# Mutational analysis of a nanobody designed against an anti-sigma regulatory factor

The target was an anti-sigma regulatory factor from Actinomycetota.

Target sequence: MSATSLVGLDTETADVVELEVPASAAYIAVVRTAAAGLAARVDLTLDRIEDLRIAVDEACALLVAGTDDGAATTTTLRCVFVLEEPSLTVEVSGPRTDLPARSAFAWSVLSALVDSVESGEHDDGRTWLRLVVRRGSGQWG

Starting nanobody, numbered sequentially along the chain: QVQLVESGGGLVQVGGSLRLSCVVSGSDFSNSSVGWYRQAPGKRREMVADINTLGETDYAGSVKGRFTISRDNAKKTSYLQMNNVKPEDTGVYYCRLILGGLYWGQGTQVTVSS

Modelled complex:
């Protein structure tokens, strides 16, 4: 350890928060609340936090809409939040789901609320959506 | 096991160019969001550029117009083309991947000299 290494700056990776809830509409509010709290940590404006809450609601709803009756499922939504100042990434994944075509209105809504919207399937077959919001994007002036 | 290996760093003169590469193994690279970050001595690690699965890019204001991020999914590689480099571009450059989690490379040193 050298004197220069004593500057006291943390050079470690960004913070990662993971949350796993049942894949049902009843638990989407838990994910939304976590997203809002983490958005505040990257100093997003209140309007941007509300946009993110709506976007997270929509993303989670898309994933649970594709599941069968709740009696047949023990599956989960897995949520990974990556805080990388000045951005927050929210990746939600759930059981395999046929998402709407990229031309559908749902994607236009998501794209208007956040800076980036992506989707795909992991190698294990689970469907994911990835939302990114950045501090300073969408600024007026 | 996901591994990210940066290369292409080194010494470059002010106004010159350098291309960094990040080769990824052990992952489904095509589903990843890829970013380049840098850290100068005494400063916090900062975003430089990122590129998502749709090819959409974003850049820090300090590098916009000078740096270009790209990806080659067949080679599981991201590139950062650095043009018109400035002394303030000196630092360790890290490749970063988001794919169901967060992964970092070990970094490659870039030093800009006059």
């Amino acid at each position: 350890m050298s004197a220069t290494s004593l500057v006291g700056l943390d050079t470690e990776t960004a913070d990662v928060v993971e949350l796993e809830v049942p894949a049902s509409a009843a638990y989407i509010a838990v994910v939304r609340t976590a997203a809002a709290g983490l958005a505040a940590r990257v100093d997003l404006t209140l309007d941007r936090i509300e946009d993110l809450r709506i976007a997270v609601d929509e993303a989670c709803a898309l994933l649970v809409a594709g599941t069968d009756d709740g009696a047949a499922t023990t599956t989960t939504l897995r949520c990974v939040f990556v805080l990388e100042e000045p951005s927050l990434t929210v990746e939600v994944s759930g059981p395999r789901t046929d998402l709407p075509a990229r031309s559908a209105f749902a994607w236009s809504v998501l794209s208007a609320l956040v800076d980036s919207v992506e989707s795909g399937e992991h190698d294990d077959g689970r469907t994911w959506l990835r939302l990114v919001v950045r501090r300073g994007s969408g600024q007026w002036g | 096991q996901v591994q990210l290996v940066e290369s292409g760093g080194g010494l470059v003169q002010v106004g010159g160019s350098l291309r960094l590469s990040c080769v990824v193994s052990g992952s489904d690279f095509s589903n990843s969001s890829v970013g380049w970050y840098r850290q100068a001595p005494g400063k916090r690690r900062e975003m430089v550029a990122d590129i998502n699965t749709l090819g959409e890019t974003d850049y820090a204001g300090s590098v916009k117009g000078r740096f270009t991020i790209s990806r080659d999914n067949a080679k599981k590689t991201s590139y950062l083309q650095m043009n018109n480099v400035k002394p303030e571009d000196t630092g360790v450059y890290y490749c970063r991947l988001i794919l169901g989690g967060l992964y970092w490379g070990q970094g490659t040193q870039v030093t800009v000299s006059s």

Structures and outcomes alike were computed predictions, and none was measured in an assay.

## 1. Asn31Gln

The first mutation, Asn31Gln, lengthened an amide side chain in the binder's CDR1. Asn31 had hydrogen-bonded to the backbone of target Glu121, rested against target Trp128 and made a backbone hydrogen bond to target Arg130. When modelled, the mutation appeared to enhance binding, and it was carried forward.

Gln31 kept all of these contacts and added a hydrogen bond to Trp128. The extra methylene probably let the amide reach the indole without giving up Glu121.

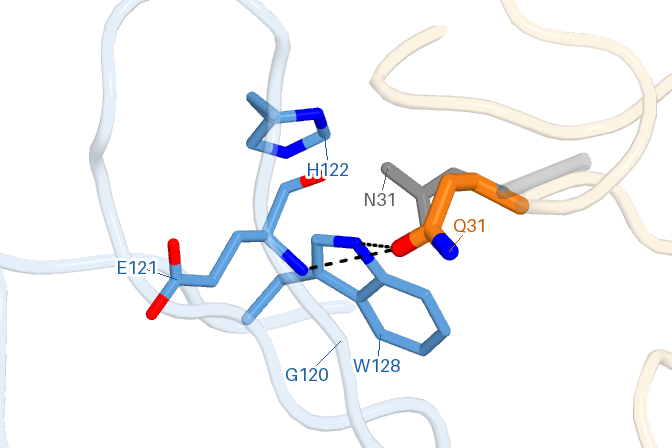
Asn31Gln is shown with target Gly120, Glu121, His122 and Trp128, with the old side chain in gray, the new one in orange and the target's residues in blue. Here and below, any dashes link polar atoms that lie close in one sampled model; the description keeps to bonds found in a majority of the models.

## 2. Asp28Val

Asp28Val removed a negative charge from CDR1, where the aspartate had lain close to another acid, target Asp123. Modelled in complex with the target, the variant was seemingly no different as a binder from the best design so far, and Asp28 was retained.

Val28 made a nonpolar contact with Asp123. Removing a like-charge pairing might have been expected to help, but Asp123 lay in a loop, where solvent or flexibility may already have softened the repulsion.

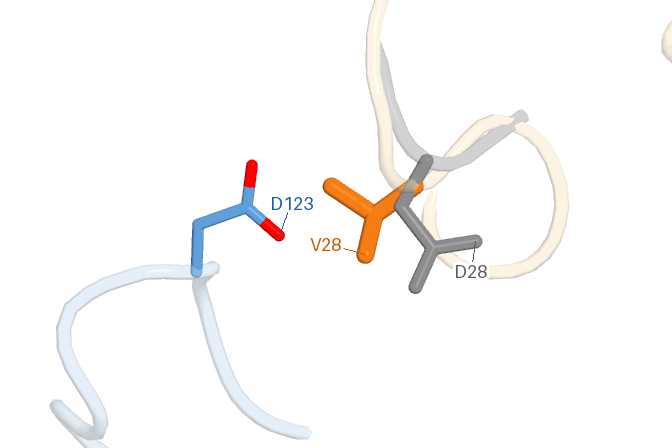
Asp28Val is shown beside target Asp123.

## 3. Tyr103Phe

Tyr103Phe took the hydroxyl from a CDR3 residue that had no consistent contact with the target. Set against the best design so far, the variant was about equal in predicted binding and was not adopted.

Phe103 likewise made no lasting contact, although elsewhere binder Ser33 settled against target Arg130. The hydroxyl therefore seemed dispensable.

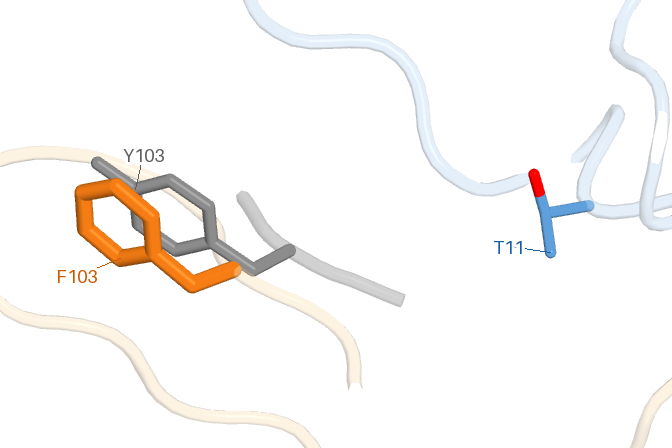
Tyr103Phe is shown with target Thr11.

## 4. Tyr103Gly

Tyr103Gly removed the whole side chain of the same tyrosine, which had no regular partner on the target. Following this mutation, the nanobody was predicted to bind far more weakly, and Tyr103 stayed.

The variant could not be placed reliably on the target, and lost contacts could not explain the result. Since phenylalanine had been tolerated, the ring may have supported the conformation of CDR3, or glycine may have made the loop too flexible.

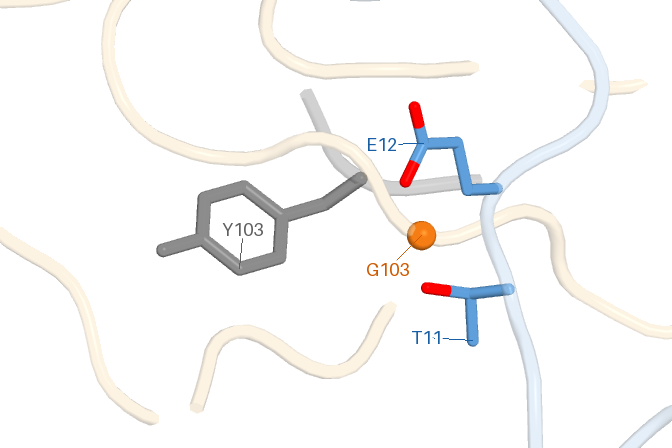
Tyr103Gly is superposed on the earlier design's pose, with target Thr11 and Glu12.

## 5. Asp50Glu and Arg96His

This trial combined Asp50Glu in CDR2 with Arg96His in CDR3. Asp50 had formed a salt bridge with target Arg134, while Arg96 had lain against target Glu84 and paired with its charge. According to the prediction, the two mutations made the binder much worse at holding the target, and neither was kept.

No dependable binding mode emerged. Histidine, shorter than arginine and mostly neutral, probably could not sustain the bridge to Glu84, while glutamate preserved the charge at position 50 but may have misplaced it. The two effects could not be separated.

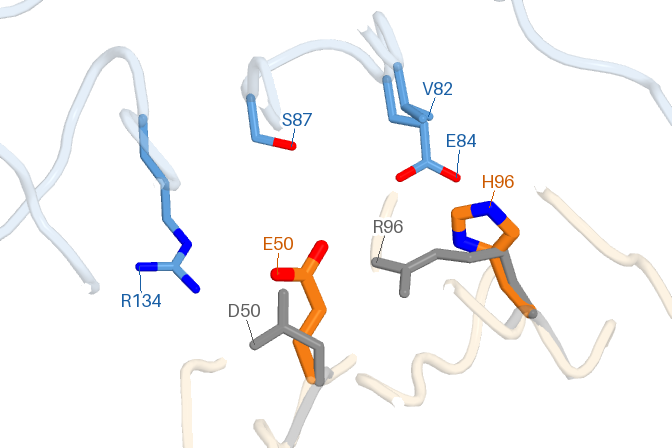
Asp50Glu and Arg96His are superposed on the earlier design's pose, with target Val82, Glu84, Ser87 and Arg134.

## 6. Asp28Arg and Arg96His

Asp28Arg reversed the charge next to target Asp123, and Arg96His again replaced the salt-bridge partner of target Glu84. The modelled pair appeared to impair binding severely and was discarded.

The predicted complex was too uncertain to show whether Arg28 reached Asp123. Arg96His was common to this trial and the preceding one, which made it the likelier cause, although neither trial isolated it.

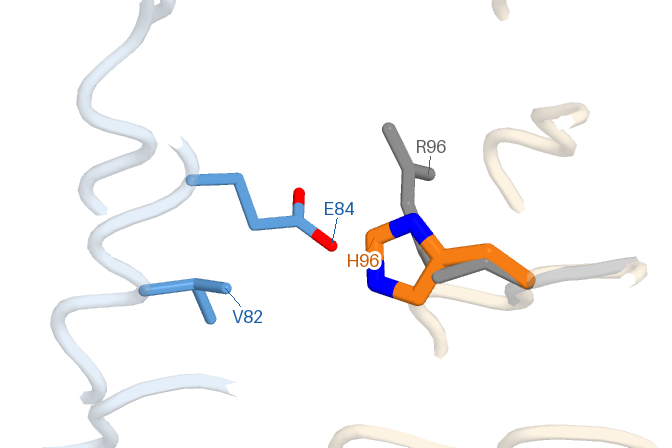
Arg96His is superposed on the earlier design's pose, with target Val82 and Glu84.

## 7. Asp58Tyr

Asp58Tyr put an aromatic ring in place of a CDR2 acid that had both touched target Arg134 and formed a salt bridge with it. In the modelled complex, the variant was seemingly a much stronger binder. It became the best design so far, carrying Gln31 and Tyr58.

Tyr58 gave up the salt bridge but still lay against Arg134, and binder Ser33 gained a contact with target Arg130. Because binder Asp50 already offered Arg134 a counter-charge, a second acid may have been worth less than a broad ring, which can cover an arginine side chain and costs less to desolvate.

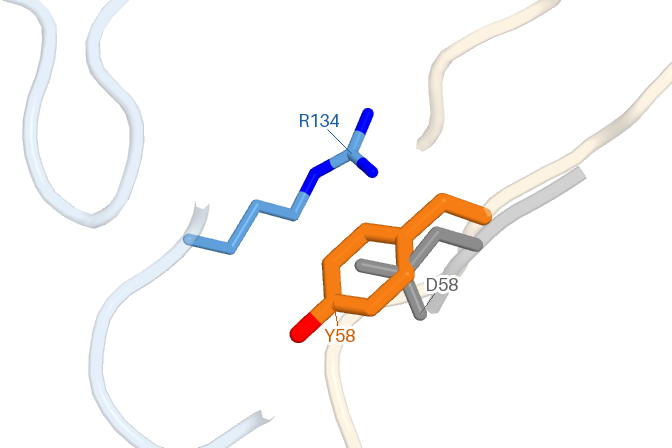
Asp58Tyr is shown with target Arg134.

## 8. Asp50Phe

Asp50Phe made a similar exchange of acid for aromatic ring at the remaining salt-bridge partner of target Arg134. Compared with the best design so far, its computed binding was far inferior, and Asp50 was retained.

The variant had no well-defined position on the target. Unlike the mutation at position 58, this one presumably left Arg134 without a counter-charge from the binder, and the bulky ring may also have crowded the site.

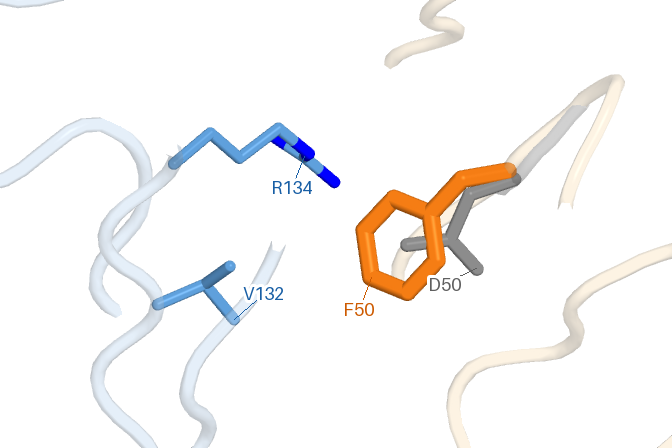
Asp50Phe is superposed on the earlier design's pose, with target Val132 and Arg134.

## 9. Ile98His

Ile98His introduced a polar ring into CDR3, where isoleucine had sat against Val82 and Thr89 on the target's strands. After this mutation, the nanobody was expected to bind much more weakly, and the variant was set aside.

Its placement was too doubtful for new contacts to be assigned. A flat, polar imidazole was probably a poor match for a patch that had accommodated a branched hydrocarbon.

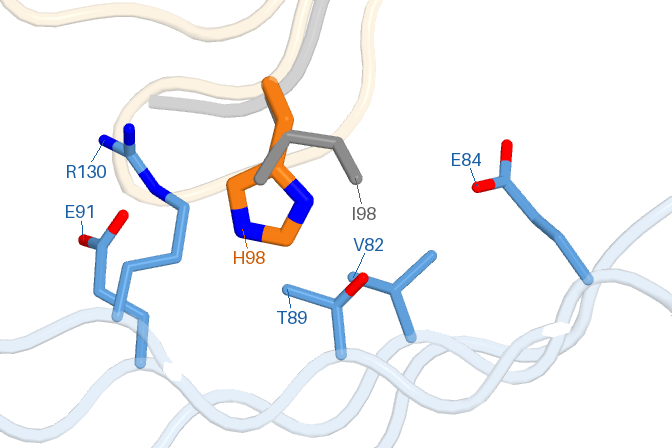
Ile98His is superposed on the earlier design's pose, with target Val82, Glu84, Thr89, Glu91 and Arg130.

## 10. Arg96Asn

Arg96Asn substituted a short, neutral amide for the arginine that had bridged to target Glu84. In the prediction, this left the binder far less able to hold the target, so Arg96 remained.

No reliable complex was obtained. Here position 96 was changed alone, which supported the inference that its positive charge, its reach or both were needed to engage Glu84. The same reading fitted both variants containing His96.

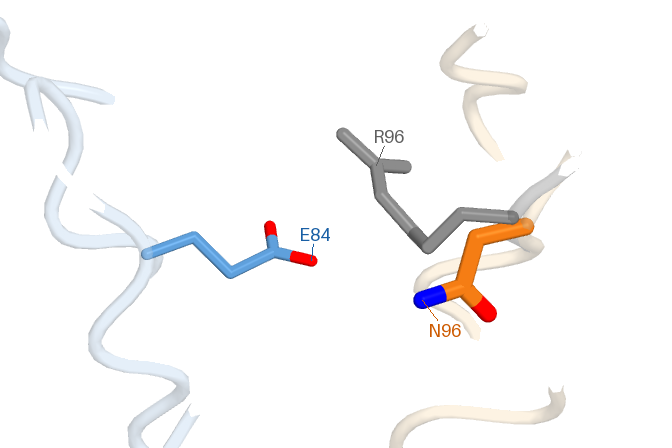
Arg96Asn is superposed on the earlier design's pose, with target Glu84.

## 11. Gly100Arg

Gly100Arg added a long, basic side chain to a CDR3 residue that had made backbone hydrogen bonds to target Arg78 and Glu91. As modelled, the mutation appeared to leave binding essentially unaffected, and it was not carried forward.

Arg100 preserved the backbone bonds, leaned on target His122 and formed salt bridges with target Asp123 and Asp124. Elsewhere, binder Asp28 no longer lay near Asp123, and binder Ser33 lost its contact with target Arg130. The added contacts did not explain the unchanged outcome, though the cost of ordering and desolvating an arginine may have offset them.

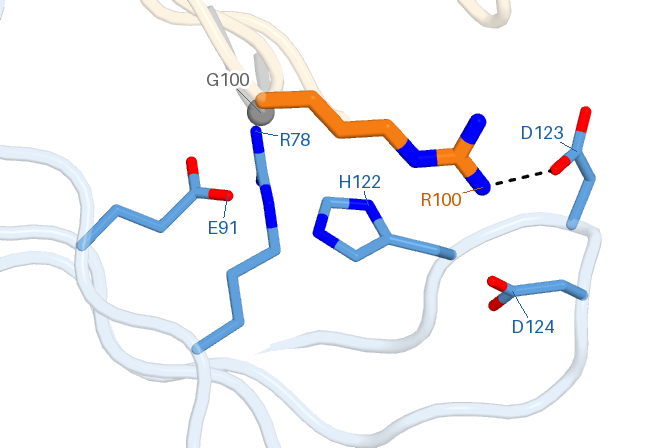
Gly100Arg is shown with target Arg78, Glu91, His122, Asp123 and Asp124.

## 12. Thr53His and Arg96Asn

Thr53His in CDR2 was paired with Arg96Asn. Thr53 had rested on target Glu118 and hydrogen-bonded to it through both backbone and side chain, while Arg96 had paired with target Glu84. Set against the best design so far, the variant showed greatly inferior predicted binding and was dropped.

Its orientation on the target was unresolved. Since Arg96Asn alone had already caused a large loss, the trial revealed little about histidine at position 53.

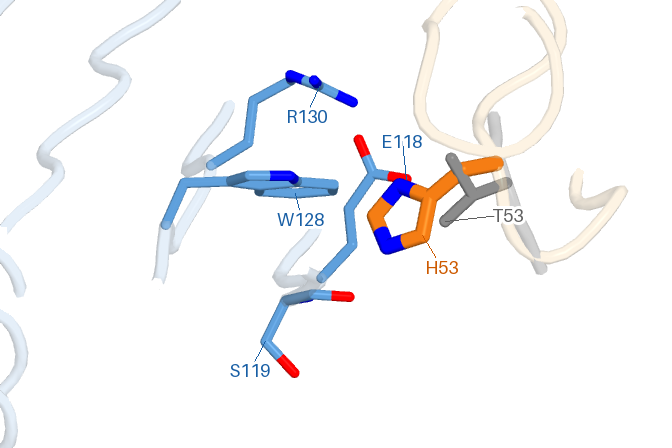
Thr53His is superposed on the earlier design's pose, with target Glu118, Ser119, Trp128 and Arg130.

## 13. Ser33Leu and Leu99Phe

Ser33Leu enlarged a CDR1 residue in contact with target Arg130, and Leu99Phe enlarged a CDR3 residue in contact with target His122. Following these mutations, the nanobody was predicted to bind more strongly, and both joined Gln31 and Tyr58 in the best design so far.

Leu33 still lay against Arg130, while Phe99 kept His122 and also reached target Trp128. The phenyl ring may have fitted well against these two aromatic residues, and leucine may have covered more of the arginine's aliphatic stem. Neither mutation was tried alone, so the gain belonged to the pair.

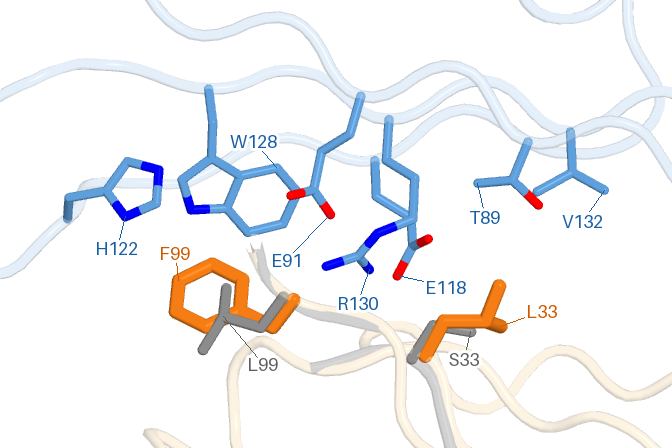
Ser33Leu and Leu99Phe are shown with target Thr89, Glu91, Glu118, His122, Trp128, Arg130 and Val132.

## 14. Ile98Ser

Ile98Ser placed a small, polar residue where isoleucine had covered target Val82 and Thr89 and, in this design, made a backbone hydrogen bond to target Arg130. Modelled with the target, the variant was seemingly a much weaker binder, and Ile98 was kept.

The nanobody adopted a different pose, in which Ser98 hydrogen-bonded to the backbone of target Val109. Together with Ile98His, this suggested that nonpolar packing at position 98 helped to anchor the original binding mode.

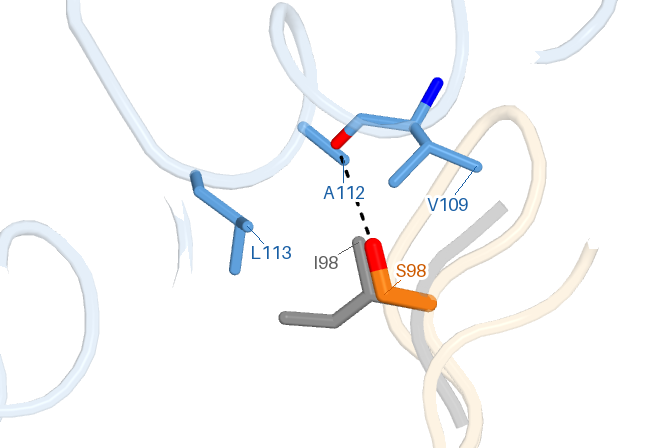
Ile98Ser is shown with target Val109, Ala112 and Leu113, with the earlier binder superposed on the variant's pose.

## 15. Asp50Phe

Asp50Phe was tried again, now alongside Leu33 and Phe99, in a design where Asp50 still bridged to target Arg134. According to the prediction, it made the binder far worse at holding the target, and it was rejected.

As before, no trustworthy arrangement of the complex was found. The gain made elsewhere apparently could not compensate for losing the charge pair or accommodating the ring.

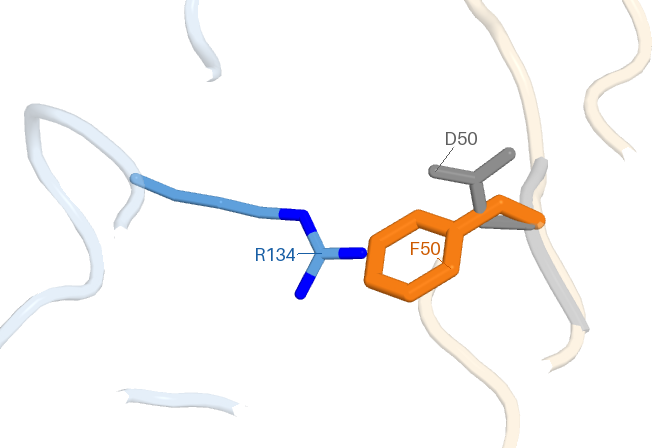
Asp50Phe is superposed on the earlier design's pose, with target Arg134.

## The resulting design and the target's preferences

The best design overall came from trial 13. It carried Asn31Gln, Ser33Leu, Asp58Tyr and Leu99Phe, had a confidently modelled interface and was predicted to bind far better than the starting nanobody.

Final sequence: QVQLVESGGGLVQVGGSLRLSCVVSGSDFSQSLVGWYRQAPGKRREMVADINTLGETYYAGSVKGRFTISRDNAKKTSYLQMNNVKPEDTGVYYCRLIFGGLYWGQGTQVTVSS

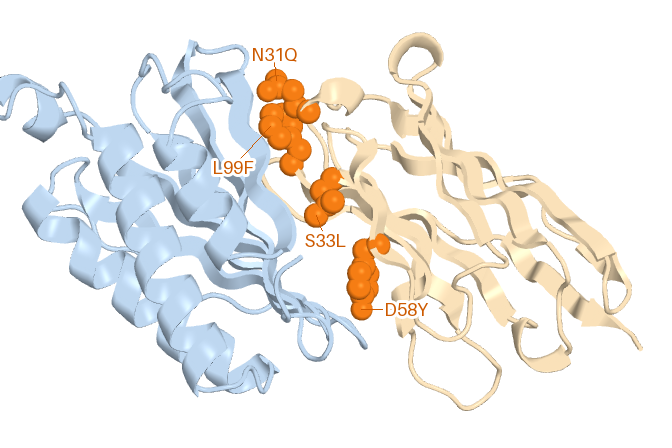
The whole final complex is shown with the target in pale blue, the binder in pale orange and the side chains that differ from the start as orange spheres.

The predictions favored a binder built on three anchors: an aspartate at position 50 for target Arg134, an arginine at 96 for target Glu84, and a nonpolar isoleucine at 98 over target Val82 and Thr89. Binder Tyr37 also hydrogen-bonded to Glu84, binder Asn52 and Thr53 engaged target Ser116 and Glu118, and binder Leu102 covered target Val16 and Val82, although none of these four was tested alone.

Around the anchors, predicted binding improved with larger, uncharged side chains: glutamine at 31 to hydrogen-bond with target Trp128, tyrosine at 58 against target Arg134 and Ser137, and the pair of leucine at 33 and phenylalanine at 99 against target Arg130, His122 and Trp128. Adjusting charge near target Asp123, through Val28 or Arg100, brought no evident benefit. The predictions disfavored phenylalanine at 50, a shorter neutral residue at 96, polar residues at 98 and glycine at 103, where an aromatic ring seemed to matter even without a consistent contact with the target.